User: A tryptophan on one helix marks this site on the DNA damage-inducible protein from Enterobacteriaceae. How does the antibody Fv meet it?
Target sequence: MRINITLDKEQKIGQQIVDAFQNELTRKVRCAFPTTRVTVKKGSVTGVELLGFDKESDREALDGILQEVWEDEGWR
Starting design: VH: EVQLVESGGGLVQPGGSLRLSCAASGFKIFIFEMHWVRQAPGKGLEWVASIFPMFDIISYADSVKGRFTISADTSKNTAYLQMNSLRAEDTAVYYCARGHEGSDGSFVTSVKEPLAYWGQGTLVTVSS VL: DIQMTQSPSSLSASVGDRVTITCRASQSISSYLAWYQQKPGKAPKLLIYSASTLQSGVPSRFSGSRSGTDFTLTISSLQPEDFATYYCQQYYSTPFTFGQGTKVEIK

In silico complex, binder last:
């Protein structure tokens, strides 16, 4: 199972913030989905890709985890 | 069971204001691009605005820039359209819509997606 | 802004007919083109995205194709439930413009 996040390279987000987000998201996601690989990168097509999460309930849970991590300022 | 329910439509005088709400269920709006699309009586579809809450990416049609504001409250799982300085030509059914996601073993939400889910719309009438 | 020119504006057809609707973009939009169906009093329904990919639950009689900036929706054998208005939409860049619509009526 994999999560790929592409952040908007035009938002001027520093690589240290990208790496910190990836680390914290990996930690939180693995609490519920232990084998998940998380990749966060900068790119031109901003978005979220969830691979191997076939249940709608799993995808909804991941959406909630993403929101929790993104809105928590403690990892930044 | 993705559902979108619009509310806040009604009759308003020119120059007035309304706030439309789009209450979402069956998904969290945080990672989805949310849209407003309108349709004047007997006319075609006109895209109005979009927001991608996670990235705070906001865009407007030229016809509404400076008058309308799209927003999202992720804690209430609701998108909003604040409409100010309303004009007769703003009379329309306003639809809320959500961007498509992939289904072939991959689930993708991004800024360049078609509109897969629609509410039933709320009517805004601007007349004196 | 990218203009979407849709034709015809209306057509009359019988059940079983092959129906073709076209949409032209004013500039390249790659394959970022969707087709929607709308019945009176209802919200639009996504039929086709990425120019040719059928949305889940849409009957296989619907198909889409692209040639450069020209896009085509085809209904191979028109059914009674297909009498509706059809819209194309580009989603390559904002504003995400729609075509003017094509009303498909019973002959």
């Amino acid at each position: 199972m994999r999560i790929n996040i592409t952040l908007d390279k035009e938002q001027k987000i520093g690589q240290q913030i990208v790496d910190a987000f990836q680390n914290e998201l990996t930690r939180k996601v693995r609490c519920a989905f232990p084998t998940t690989r998380v990749t966060v990168k900068k790119g031109s097509v901003t978005g979220v890709e969830l691979l191997g999460f076939d249940k709608e309930s799993d995808r909804e849970a991941l959406d909630g985890i993403l929101q929790e991590v993104w809105e928590d300022e403690g990892w930044r | 069971e993705v559902q979108l329910v619009e509310s806040g439509g009604g009759l308003v005088q020119p120059g007035g204001s309304l706030r439309l709400s789009c209450a979402a269920s069956g998904f969290k709006i945080f990672i989805f691009e949310m849209h407003w699309v309108r349709q004047a009586p007997g006319k075609g579809l006109e895209w109005v605005a979009s927001i991608f809450p996670m990235f705070d990416i906001i865009s407007y049609a030229d016809s509404v820039k400076g008058r309308f504001t799209i927003s999202a409250d992720t804690s209430k799982n609701t998108a909003y359209l604040q409409m100010n300085s309303l004009r007769a030509e703003d009379t329309a059914v306003y639809y809320c819509a959500r961007g498509h996601e992939g289904s072939d073993g991959s689930f993708v939400t991004s800024v360049k997606e078609p509109l897969a889910y629609w509410g039933q719309g709320t009517l805004v009438t601007v007349s004196s | 802004d990218i203009q979407m020119t849709q034709s015809p504006s209306s057509l009359s057809a019988s059940v079983g007919d092959r129906v073709t609707i076209t949409c032209r973009a004013s500039q390249s939009i790659s394959s970022y083109l969707a087709w929607y169906q709308q019945k009176p009093g209802k919200a639009p329904k996504l039929l086709i995205y990425s120019a040719s990919t059928l949305q889940s639950g849409v009957p296989s009689r619907f198909s889409g194709s692209r040639s450069g900036t020209d896009f085509t929706l085809t209904i191979s054998s028109l059914q009674p439930e297909d009498f509706a208005t059809y819209y194309c939409q580009q989603y390559y860049s904002t504003p995400f413009t729609f075509g003017q619509g094509t009303k498909v009526e019973i002959k």

Advisor: The heavy chain (HC) makes the modelled contacts, rather than the light chain (LC). Its CDR-H1 and CDR-H2 loops meet that tryptophan, Trp70, and nearby nonpolar residues, while CDR-H3 pairs its backbone with the target's from Thr46 to Leu50. All structures and binding effects here are computed, not measured. Numbering is sequential along each chain, and residues without an HC label belong to the target.

User: What does HC Ser106 to Asn do in CDR-H3?

Advisor: It is predicted to be harmless but no gain, so serine stays. The serine only grazes Glu49, Leu50 and Leu51. Asparagine rests against Leu51, but a small polar amide probably gets little from a leucine.

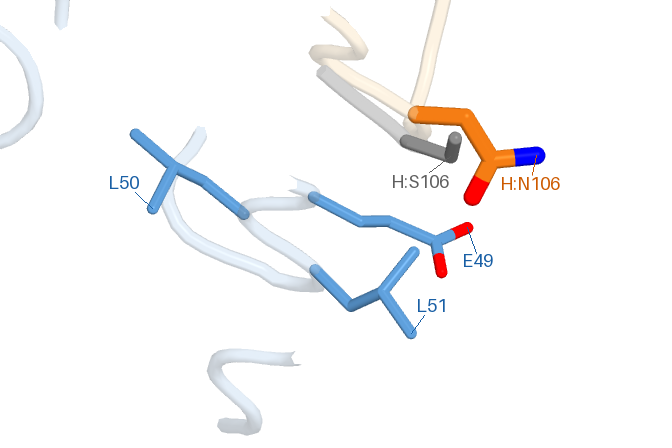
HC Ser106 to Asn near Glu49, Leu50 and Leu51, with the old side chain gray, the new one orange and target residues blue. The close-ups each come from a single predicted structure, whose polar contacts are dashed; the discussion ignores those that don't recur across predictions.

User: And HC Phe32 to Tyr, in CDR-H1?

Advisor: The modelled interface is about as good as before, and the mutation is set aside. Either ring merely brushes Asp63, and the added hydroxyl finds no target partner.

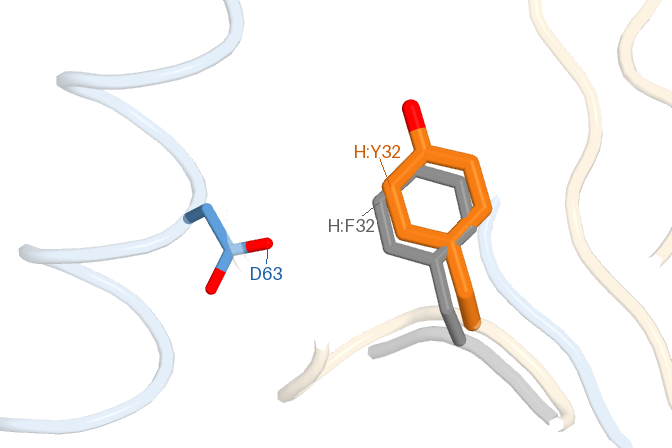
HC Phe32 to Tyr beside Asp63.

User: How does HC Phe55 to Leu fare in CDR-H2?

Advisor: No real change is expected, so phenylalanine remains. The ring lies against Leu7, Thr46 and Gly47, while its backbone hydrogen-bonds to Gln11. Leucine keeps Leu7 and Thr46 and reaches Trp70, losing the others. This largely nonpolar patch apparently accepts an aliphatic side chain too.

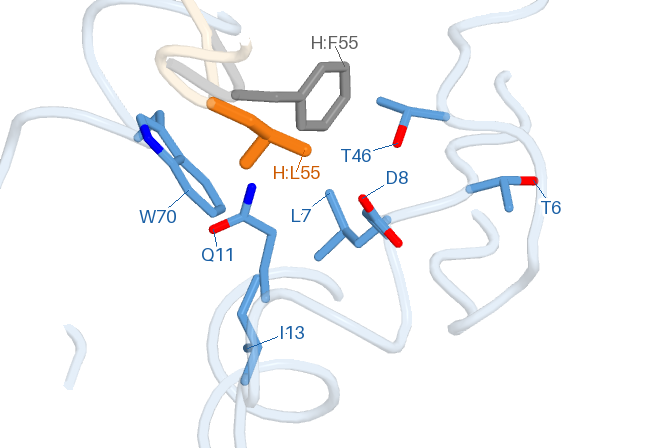
HC Phe55 to Leu among Leu7, Gln11, Thr46 and Trp70.

User: What about HC Phe107 to Tyr, in CDR-H3?

Advisor: This mutant is predicted to match the best design so far and does not replace it. Both residues form a backbone hydrogen bond with Leu50 and lean on Leu50 and Arg59. The hydroxyl adds no contact.

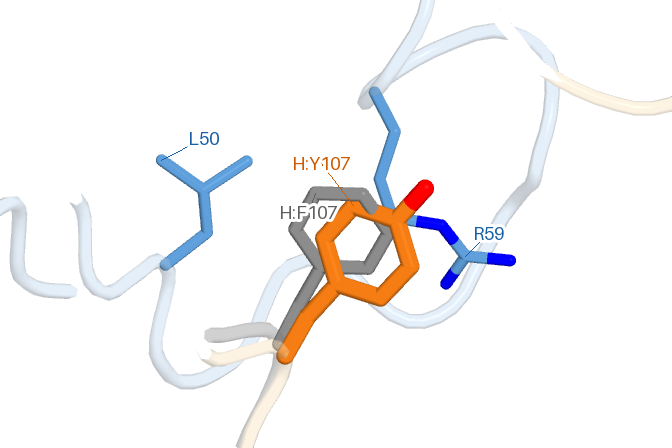
HC Phe107 to Tyr with Leu50 and Arg59.

User: What happens with HC Phe55 to Tyr?

Advisor: The modelled interface deteriorates sharply, and the mutation is dropped. The mutant has no reliable placement on the target, so its contacts cannot be read. One inference is that the ring's position by Leu7, Thr46 and Gly47 leaves neither room nor a partner for a hydroxyl.

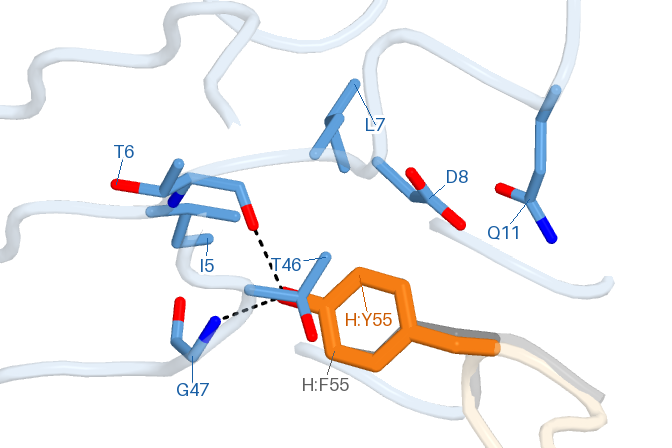
HC Phe55 to Tyr near Leu7, Gln11, Thr46 and Gly47.

User: And HC Phe55 to Val?

Advisor: Valine is predicted to be harmless, without earning a place. It keeps the backbone bond to Gln11 and sits against Gln11 and Trp70 instead of Leu7, Thr46 and Gly47. HC Phe52 now meets Thr46, and HC Met54 trades Ile5 and Phe21 for Val48, so neighbours may compensate for the smaller side chain.

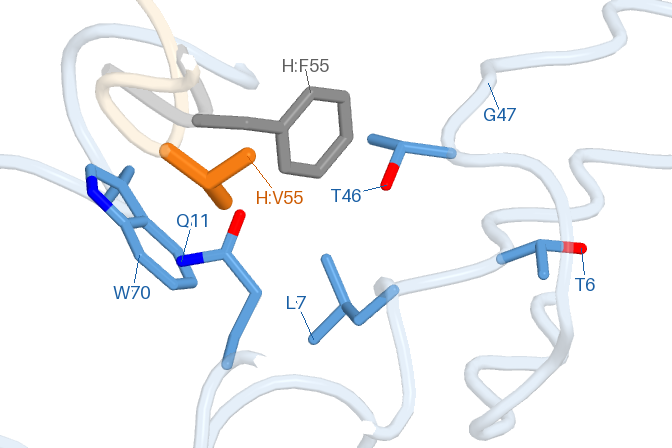
HC Phe55 to Val with Leu7, Gln11, Thr46 and Trp70.

User: What does HC Phe107 to Asp do?

Advisor: It is expected to hurt badly and is not kept. No dependable bound arrangement emerges. Although Arg59 might seem a natural partner for aspartate, the ring probably serves to cover Leu50 and the arginine's hydrocarbon stem, which a short, charged side chain does poorly.

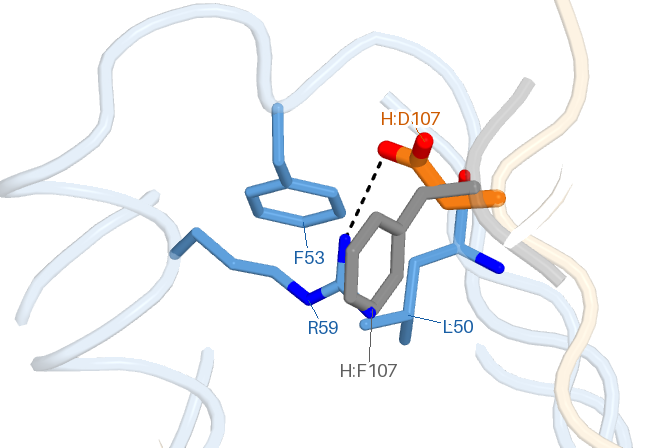
HC Phe107 to Asp near Leu50, Phe53 and Arg59.

User: How about HC Thr109 to Trp, further along CDR-H3?

Advisor: The prediction is that it is harmful, so threonine stays. The threonine's backbone hydrogen-bonds with that of Val48, whereas the mutant's position on the target is uncertain. Threonine suits an extended strand, and a bulky indole may disturb the pairing.

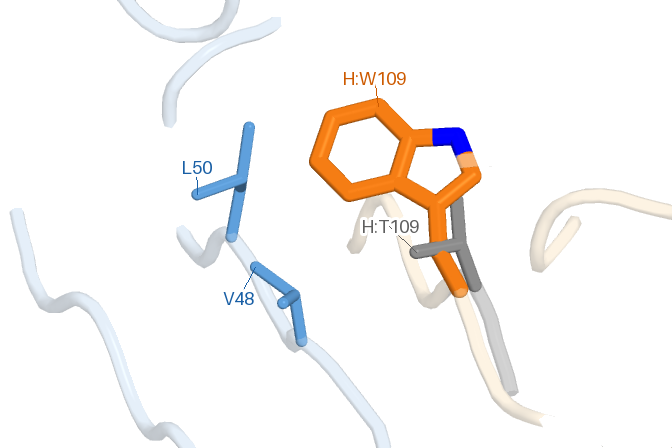
HC Thr109 to Trp beside Val48 and Leu50.

User: What comes of HC Phe107 to Leu?

Advisor: The modelled interface improves, and this becomes the best design so far. Leucine retains the backbone bond with Leu50 and the packing against Leu50 and Arg59. A few contacts elsewhere disappear, including HC Met54 with Ile5, so the contacts do not explain the gain. A compact nonpolar side chain may simply fit better.

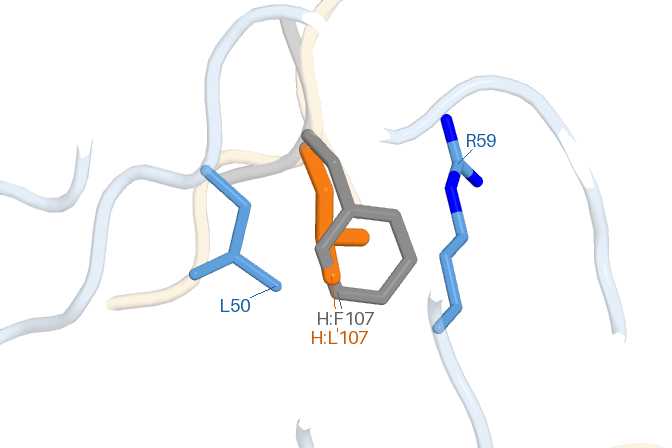
HC Phe107 to Leu against Leu50 and Arg59.

User: With that leucine in place, what does HC Ser110 to Leu do in CDR-H3?

Advisor: It is expected to hurt and is discarded. Serine lies lightly over Val45, Thr46 and Gly47. The new leucine presses on Val45, but HC Lys112 loses that residue, and HC Phe55 loses Gly47 and Val48. The extra bulk seems to displace useful neighbours.

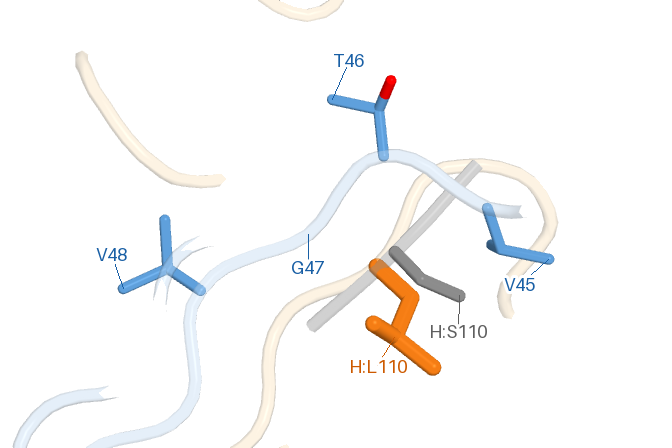
HC Ser110 to Leu along Val45, Thr46, Gly47 and Val48.

User: And HC Lys28 to Arg, in CDR-H1?

Advisor: This is predicted to be helpful, and it joins HC Leu107 in the best design so far. Lysine only rests against Asp63 on the helix, while arginine also forms a salt bridge with it. The longer reach and broad guanidinium group plausibly suit that carboxylate.

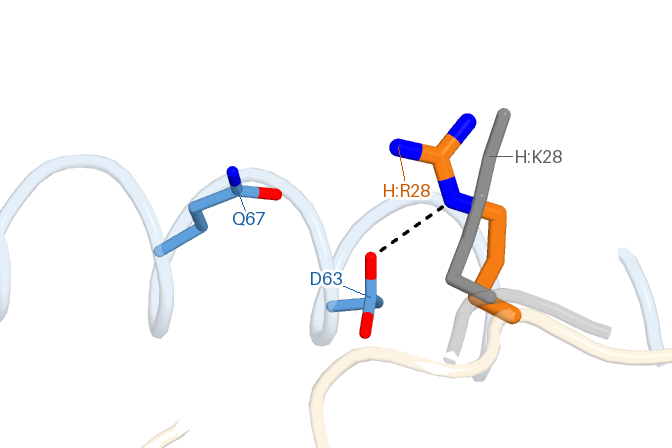
HC Lys28 to Arg near Asp63 and Gln67.

User: What about HC Val111 to Asp, in CDR-H3?

Advisor: The modelled interface holds about level, so valine is retained. Both residues touch Thr46 and pair with its backbone. Aspartate adds a side-chain hydrogen bond to that backbone, perhaps offset by the cost of taking a charge out of water.

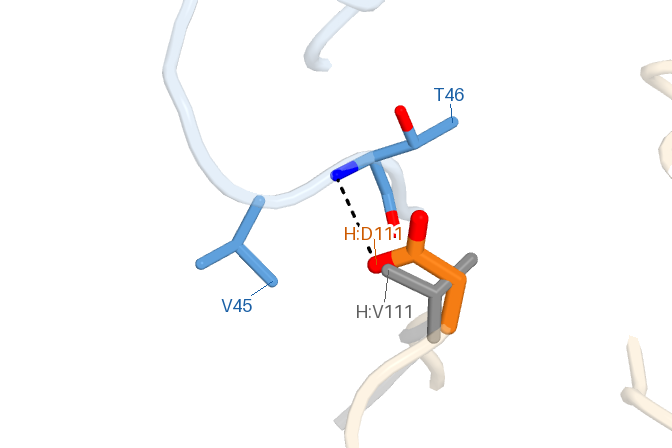
HC Val111 to Asp beside Val45 and Thr46.

User: How does HC Ser110 to Tyr turn out?

Advisor: It is predicted to be very harmful, and serine stays. Tyrosine goes well beyond serine's light touch, covering Val45, Gly47 and Glu49 and hydrogen-bonding to Glu49. Yet, as with leucine here, HC Phe55 loses Gly47 and Val48, and HC Lys112 loses Val45. The shared losses suggest crowding that the new contacts cannot repay.

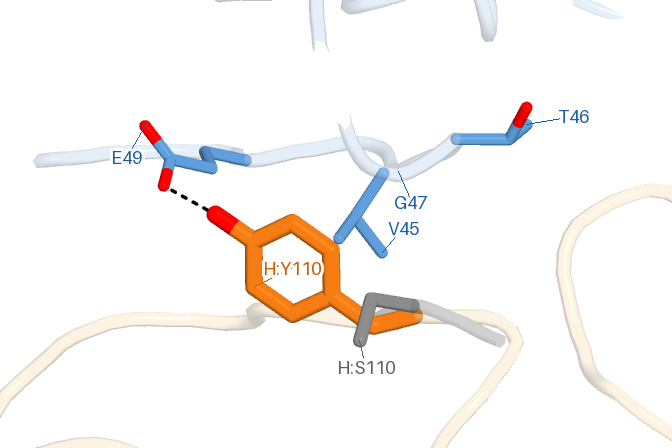
HC Ser110 to Tyr with Val45, Thr46, Gly47 and Glu49.

User: And HC Phe55 to Ser?

Advisor: Serine is expected to hurt greatly and is rejected. In the best design so far, the ring nestles among Ile5, Leu7, Thr46, Gly47, Val48 and Trp70. Serine offers only a backbone bond to Gln11, and the salt bridge from HC Arg28 to Asp63 also goes. Since leucine and valine are tolerated but tyrosine is not, the position appears to want a wholly nonpolar side chain.

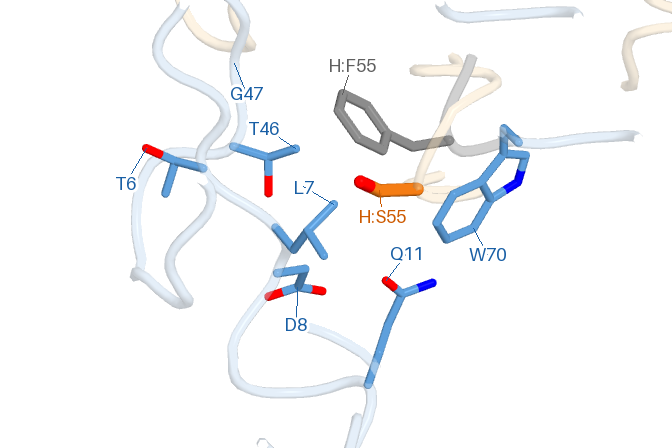
HC Phe55 to Ser among Leu7, Gln11, Thr46, Gly47 and Trp70.

User: What does HC Leu107 to Trp do?

Advisor: The modelled interface deteriorates, so leucine remains. Tryptophan keeps leucine's contacts with Leu50 and Arg59 and extends to Glu60 and Asp63. Meanwhile HC Arg28 exchanges its salt bridge with Asp63 for a hydrogen bond to Gln67. The large ring may be intruding on that charge pair.

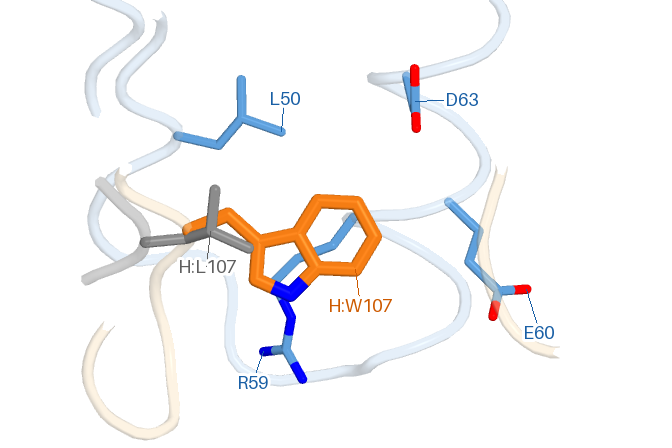
HC Leu107 to Trp with Leu50, Arg59, Glu60 and Asp63.

User: What about HC Ser106 to Lys?

Advisor: Lysine is expected to help, giving a new best design so far. The serine by now touches Leu51. Lysine keeps that contact, lies along Glu49 and forms a salt bridge with it. Its length and positive charge, both absent from asparagine, probably make the difference.

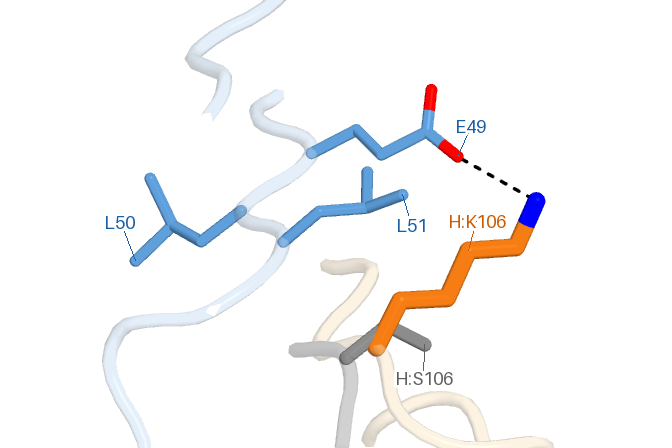
HC Ser106 to Lys beside Glu49, Leu50 and Leu51.

User: Which design is best overall?

Advisor: The one carrying HC Lys28 to Arg, HC Ser106 to Lys and HC Phe107 to Leu, with the LC unchanged. It is predicted to be far better than the start, with moderate confidence in the interface. HC Arg28 still touches Asp63, but their salt bridge is absent from this model, so that bond is uncertain.
Final design: VH: EVQLVESGGGLVQPGGSLRLSCAASGFRIFIFEMHWVRQAPGKGLEWVASIFPMFDIISYADSVKGRFTISADTSKNTAYLQMNSLRAEDTAVYYCARGHEGSDGKLVTSVKEPLAYWGQGTLVTVSS VL: DIQMTQSPSSLSASVGDRVTITCRASQSISSYLAWYQQKPGKAPKLLIYSASTLQSGVPSRFSGSRSGTDFTLTISSLQPEDFATYYCQQYYSTPFTFGQGTKVEIK

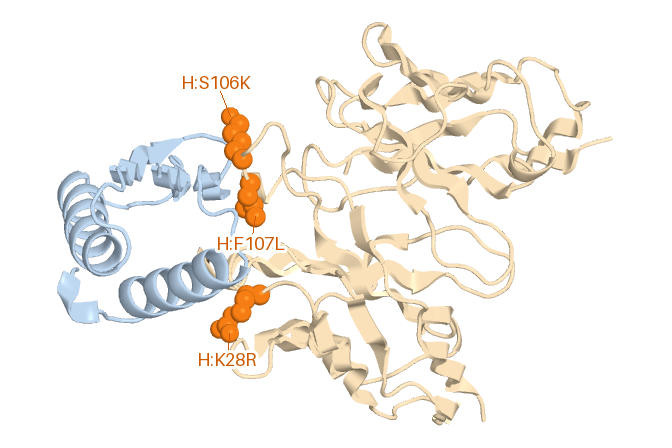
The whole final complex, with the target pale blue, the binder pale orange and side chains that differ from the start as orange spheres.

User: So what does this target want from a binder?

Advisor: The predictions favor a CDR-H3 that runs along the target's strand, with the backbones of HC Leu107, HC Thr109 and HC Val111 bonded to Leu50, Val48 and Thr46. They also favor nonpolar cover around Trp70, supplied by HC Phe30, HC Met54 and HC Phe55. The first two are not varied here, while HC position 55 accepts phenylalanine, leucine or valine.

Against Leu50 and Arg59, leucine does best of the residues tried at HC position 107. The acidic residues favor long, positive partners: lysine at HC position 106 for Glu49, and arginine at HC position 28 for Asp63.

The predictions argue against tyrosine or serine at HC position 55, aspartate or tryptophan at HC position 107, and tryptophan at HC position 109. HC position 110 is best left small, since bulk there gains contacts at its neighbours' expense.